Minibinder design against a Methylobacterium PilZ protein

The target was the pilus assembly protein PilZ from an unclassified Methylobacterium, possibly one domain of it: MIERKATTRHPMVVPALCLRRDGSEFHAVTVDISSEGLRLRSATLPTVEERLICNIRGIGAAQVSVVWVGNCDFTVRIFGKAPSPGEVARRFIELARRQAKLSDVVRVHKRIVPERTAVEVVLANGRRVPAQILNLSASGVALALDNPPAVGEVILVGRRQAMVARRIERGIGAAFLEPLDDTAISEHTAL

Its site was a set of strands with exposed hydrophobic side chains, bordered by several basic residues.

Work began from a 65-residue minibinder: MTLFEKLFYEYLEKNYSKKEAEEMLKTAGEIIPESFIDEFAKEDNDLEDLAVVIADFIEDRIKYQ

This is the structural model for those sequences.
Amino acid sequence: MIERKATTRHPMVVPALCLRRDGSEFHAVTVDISSEGLRLRSATLPTVEERLICNIRGIGAAQVSVVWVGNCDFTVRIFGKAPSPGEVARRFIELARRQAKLSDVVRVHKRIVPERTAVEVVLANGRRVPAQILNLSASGVALALDNPPAVGEVILVGRRQAMVARRIERGIGAAFLEPLDDTAISEHTAL
Amino acid sequence: MTLFEKLFYEYLEKNYSKKEAEEMLKTAGEIIPESFIDEFAKEDNDLEDLAVVIADFIEDRIKYQ
């Protein structure tokens, strides 16, 4: 089936911290941006027409309004005086381009399998689950685990915070919120 | 007083009446978590931009409550 051709979408997976009008916060991850808005995934779902502040890693803070809510994602329209919606979109697209380049560089950096592959993961809801490290780099980790968390969920992998960036067979790839020191990455690295 | 608080107060004083600024300061203290500001500051972002975003957010909340 041929769907309506949407406008150009720019994929980007970065952490966001969203603030609701009652002062409560929730974590999300961006998915992409287009003329239809900024799409995010999160375990907490806002309501349509709700206004939030979203602090988007690498972009900054923007006031947004929710235009659509799905099962595990929602779309917002950016508004406000500064940064303007156009400024946010440009920053987002530039970061998306840079992230694609960084992903290529990260893959050039060796992914290793550490001596200790068993690791505890703490999910966003606080549940602790066992996982196995499939491979590891300075920027992220591939994990095997049952009932994998959703893309965009911020988890604790051992002692390191990471955001679920992609689904893989039997698990996830997660990006560290703070990259490890790449000069210290070896088979002896522990998370 | 933190750097953000100084910038926020200065922005409000410059852009709003005294009465409006006082109401916005009170509201911001009630709903803007210090942790939200601290996480923003860790990312080497422009705190003046955050002040504008928060002011718009608070003003909107006051007007459309």

None of these binders was made or assayed; all structures and binding effects were computed. Each variant was built from and compared with the reference, the best design so far.

The first variant was P33->E/F40->L. Binder loop residue P33 lay against target L19 and E25, and F40 in helix 3 against target N55, G60 and A61. The predicted classification was affinity-reducing. No reliable pose emerged, though losing proline may have loosened the loop.

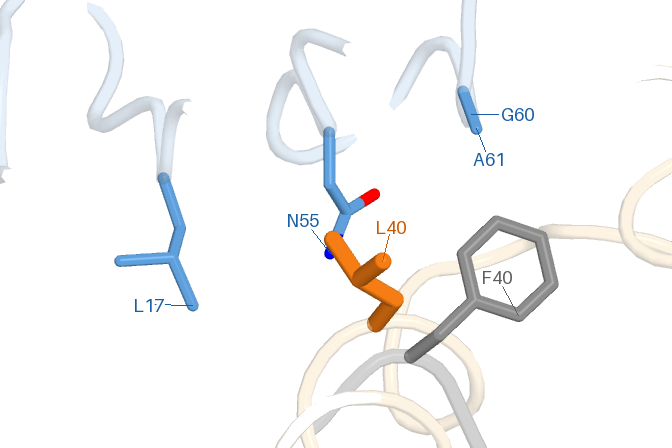
F40->L overlaid on the reference pose, with the old side chain gray, the new one orange and target L17, N55, G60 and A61 blue. Here and below, any dashes link polar atoms that lie close in one sampled model; the text goes by what most predictions agree on, which may be fewer bonds.

Next came F36->N/E43->D/R61->H. In helix 3, F36 covered target L17, L19, E25, I53 and N55, and E43 paired with target R57; R61 in helix 4 hydrogen-bonded to target R21. The computed guess was that binding weakened greatly. The pose was uncertain, but a small polar asparagine would plausibly leave the hydrophobic patch uncovered.

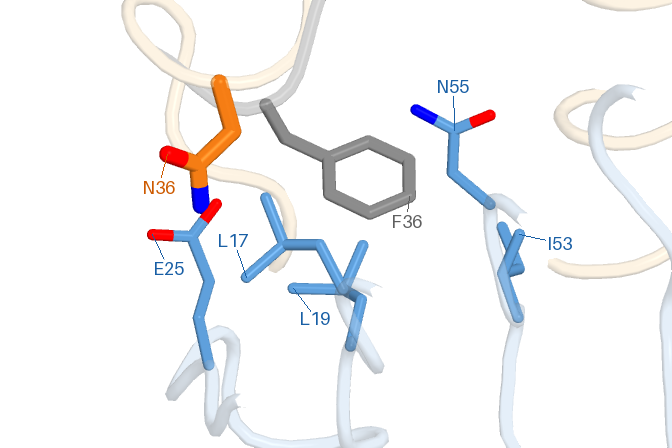
F36->N overlaid on the reference pose, with target L17, L19, E25, I53 and N55.

E43->F/D60->A replaced two acids: E43, salt-bridged to target R57, and D60 in helix 4, bridged to target R21 and R51. In the prediction, this seemed to hurt binding badly. New contacts could not be trusted, but losing charge partners for three arginines was a likely cause.

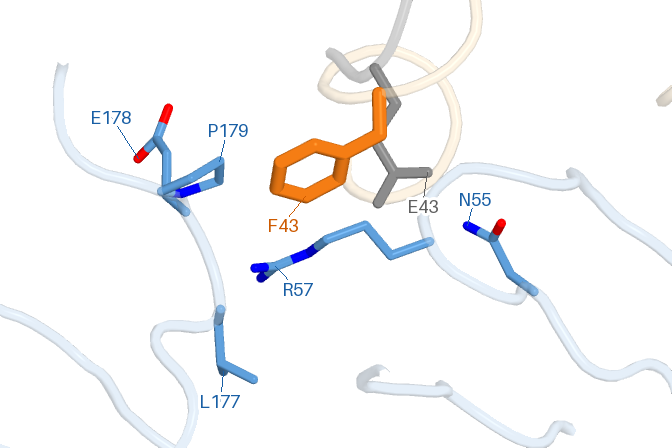
E43->F near target N55 and R57.

P33->M/F40->Y/D60->Q changed the proline on target L19 and E25, the ring on target N55, G60 and A61, and the acid between target R21 and R51. The substitutions reduced predicted affinity. The binder had no dependable placement; neutral glutamine cannot form salt bridges, which may have contributed.

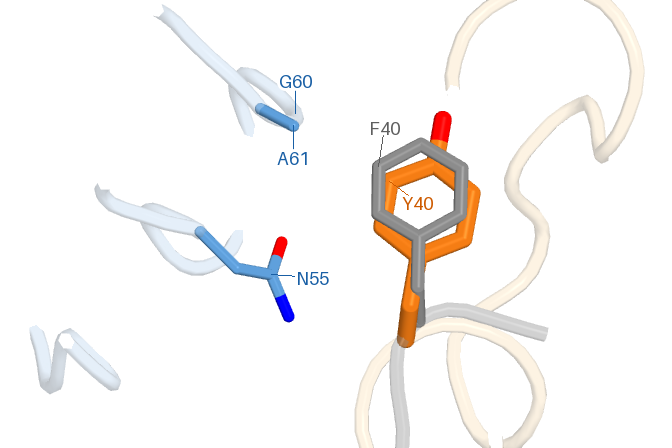
F40->Y beside target N55, G60 and A61.

L50->Y altered a helix 4 leucine that only grazed target A61. With this change, the complex was expected to be less stable. No clear pose was available to explain why; perhaps tyrosine fitted poorly within the binder.

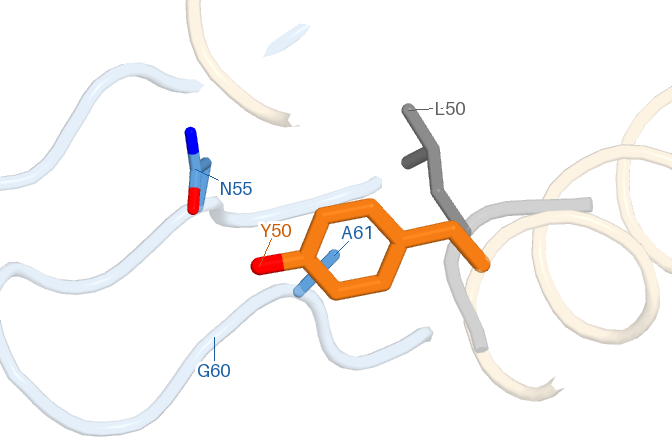
L50->Y near target N55, G60 and A61.

D49->E/D56->K/D60->F lay along helix 4. D49 brushed target A82 and R91, D56 engaged the backbone and charge of target K81, and D60 bridged target R21 and R51. The variant was classed, by prediction, as strongly affinity-reducing. Its placement was unresolved, but removing two acids and adding a lysine probably suited this basic edge poorly.

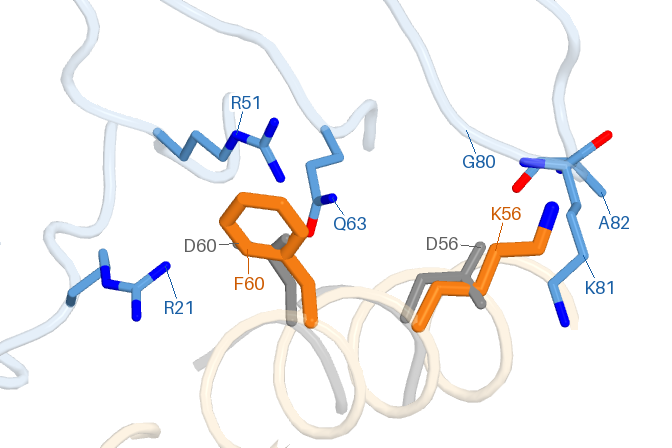
D60->F/D56->K overlaid on the reference pose, with target R21, R51 and K81.

F36->Y/N45->S changed the ring over target L17, L19 and I53, and a loop asparagine that skimmed target N55 and G60. The modelled estimate was weaker binding. Without a reliable pose, the cost of burying a hydroxyl was only a possible explanation.

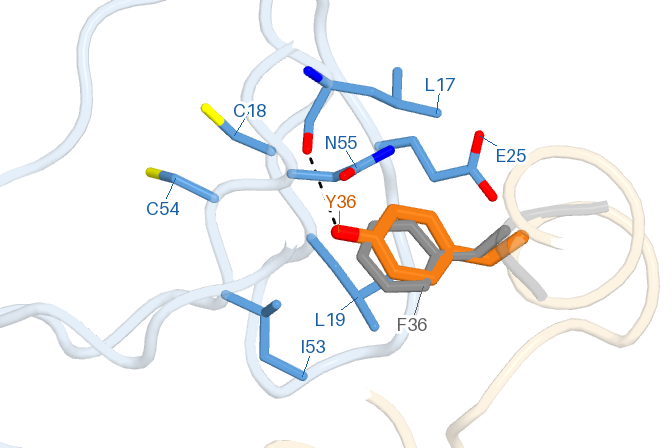
F36->Y among target L17, L19, E25, I53 and N55.

I32->M/F36->Y/I54->L combined that tyrosine with changes to loop residue I32 and helix 4 residue I54, which lightly touched target L19 and I53, respectively. As modelled, this seemed to hurt binding, and the contacts were uncertain. Two setbacks sharing Y36 cast suspicion on it, although neither isolated it.

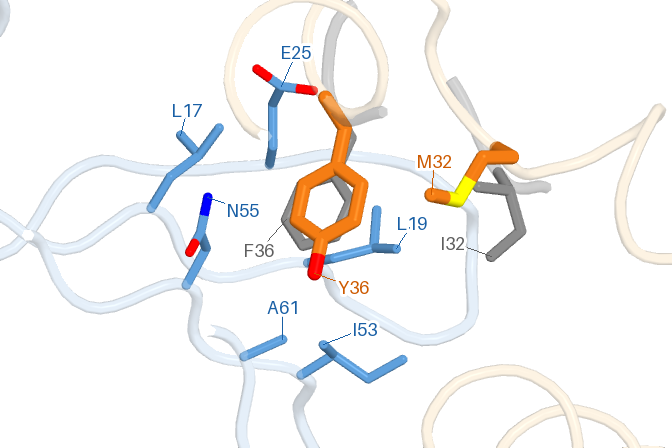
F36->Y/I32->M with target L17, L19, E25 and I53.

E39->Q neutralized a helix 3 glutamate resting on target L17. The substitution enhanced predicted affinity, and this variant became the reference. Q39 still rested on L17, while binder E43 gained a hydrogen bond to target N55. An amide of similar size was probably easier than a charge to hold against a leucine.

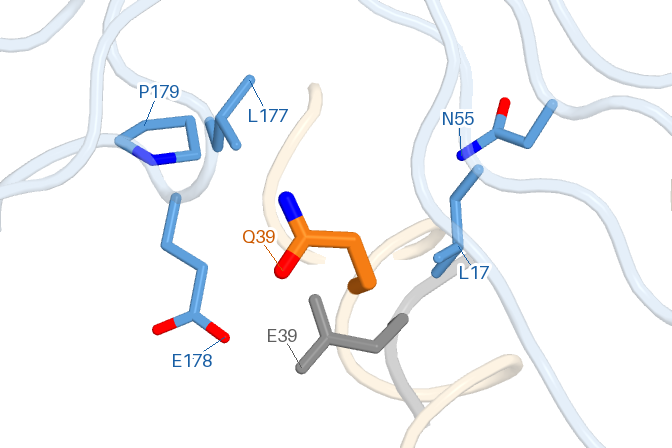
E39->Q beside target L17 and N55.

E10->D/Q39->R/F57->Y followed. E10 in helix 1 had no consistent target contact, Q39 lay on target L17, and F57 in helix 4 nestled among target R21, L52, I53 and Q63. Given these changes, the complex was expected to be far less stable. No trustworthy pose resulted; extra positive charge near a basic site, or a buried hydroxyl, could have been responsible.

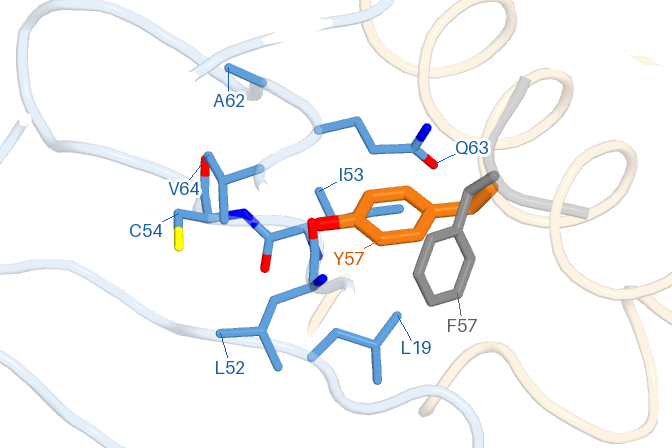
F57->Y overlaid on the reference pose, with target L19, L52, I53 and Q63.

D60->M replaced an aspartate that, in this reference, leaned on target R51 and formed a salt bridge with it. The prediction classed it as strongly affinity-reducing. Methionine's contacts were undetermined, but this lone change suggested that the charge mattered, consistent with the variants carrying alanine, glutamine or phenylalanine there.

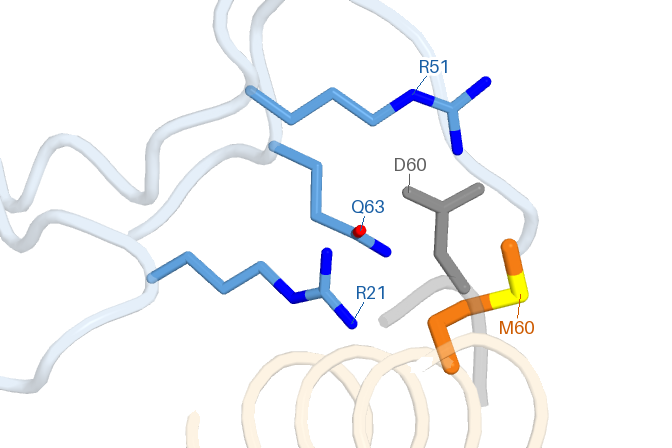
D60->M near target R21, R51 and Q63.

D49->E/I54->V/D56->E lengthened two acids and shortened a hydrophobic residue in helix 4. D49 now had no steady partner, I54 grazed target I53, and D56 hydrogen-bonded to the backbone of target K81. The substitutions enhanced predicted affinity, and all three joined Q39 in the reference. E49 reached target P83 and formed a salt bridge with target R91. E56 kept the hydrogen bond and settled against target G80 and K81, while V54 remained marginal. The acids' longer reach probably helped, though no change was tested alone.

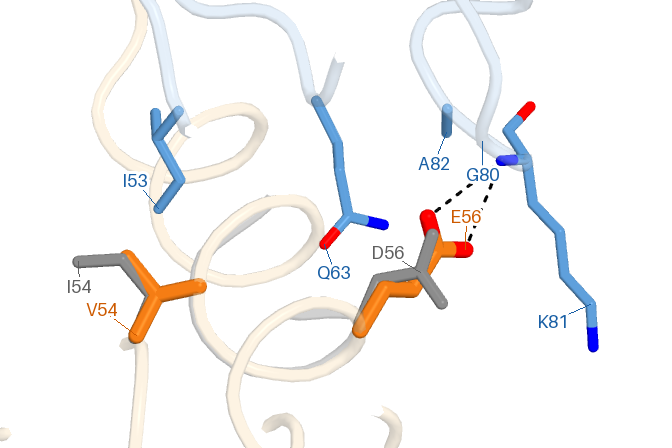
D56->E/I54->V with target I53, G80 and K81.

I32->V/F40->A shrank the loop residue skimming target L19 and the helix 3 ring lying on target N55, G60 and A61. In the computation, this seemed to help binding greatly, and both changes entered the reference. V32 now pressed on L19, whereas A40 only brushed N55. Binder N45 gained a hydrogen bond to N55, F57 reached L19, and Y64 gained a backbone hydrogen bond with target R21, although E56 lost contact with G80. Less bulk may have let the binder seat more closely. The leucine and tyrosine tried earlier at position 40 were still bulky, but they too came with other changes.

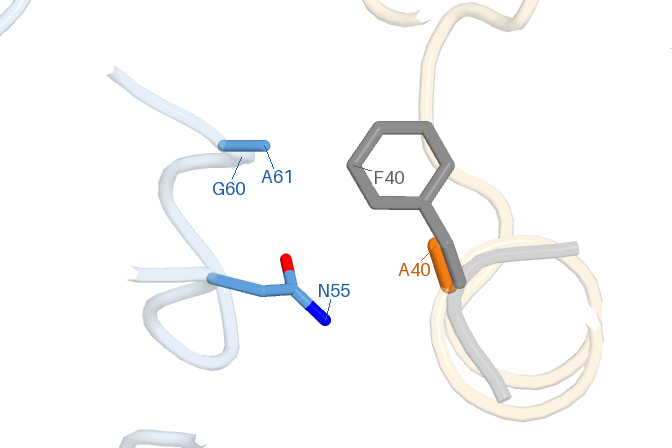
F40->A beside target N55, G60 and A61.

V54->T/E56->Q changed the valine grazing target I53 and the glutamate held against target K81 and its backbone. The computed guess was much weaker binding. T54 still grazed I53, but Q56 lost the hydrogen bond and only skimmed target Q63, G80, K81 and A82. Packing also lapsed between binder F36 and target E25, and binder E49 and target P83. The amide was probably a poorer anchor than the carboxylate, and polar threonine may have disturbed the binder's own packing.

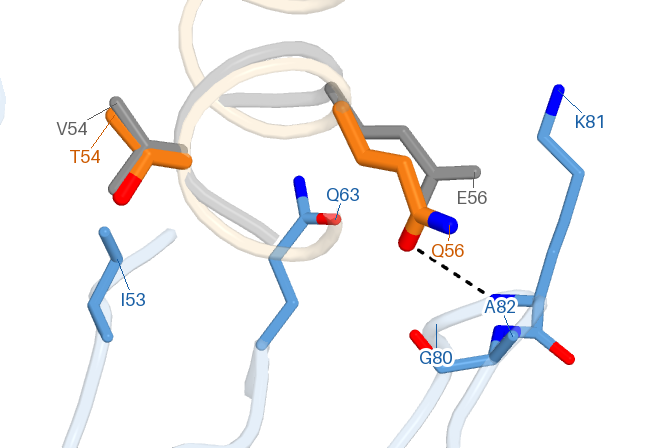
E56->Q/V54->T with target I53, Q63, G80, K81 and A82.

I31->L altered a helix 2 residue lying against target D22. By prediction, it seemed to hurt binding, and it was not kept. L31 still lay against D22, so the contacts did not explain the result.

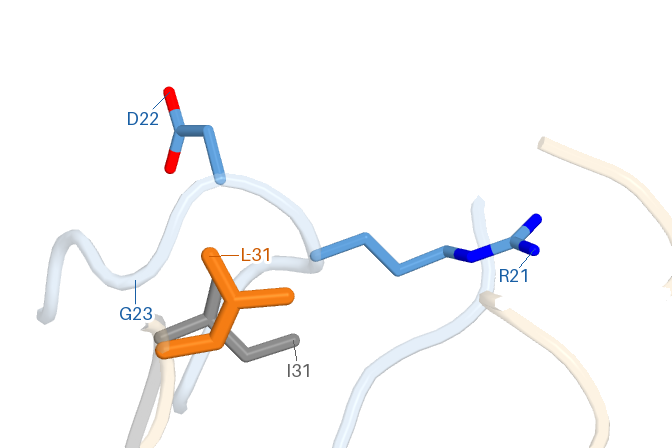
I31->L near target R21, D22 and G23.

The best design carried I32->V/E39->Q/F40->A/D49->E/I54->V/D56->E. It had a confidently modelled interface and was predicted to bind far better than the start: MTLFEKLFYEYLEKNYSKKEAEEMLKTAGEIVPESFIDQAAKEDNDLEELAVVVAEFIEDRIKYQ

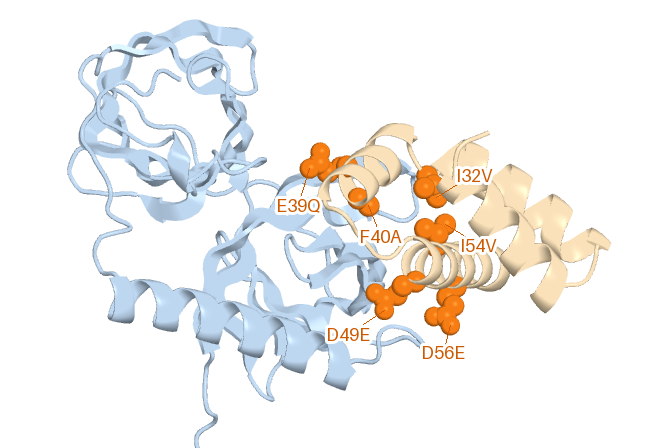
The final complex, with the target pale blue, the binder pale orange and side chains differing from the start as orange spheres.

Overall, the predictions favored a hydrophobic center edged with acids. Binder F36 and F57 covered the strands around target L17, L19 and I53, supported by V32, P33 and V53. Binder E43 paired with target R57, E49 with R91, and D60 with R21 and R51, while E56 held the backbone of target K81. Single changes supported neutral glutamine at binder position 39, aspartate at 60, leucine at 50 and isoleucine at 31. Small residues at 32 and 40 were favored as a pair, and glutamates at 49 and 56 together with V54. The clearest thing to avoid was losing the acid at 60; combined changes also argued against removing the acid at 56 or putting more polar side chains at 36 and 57.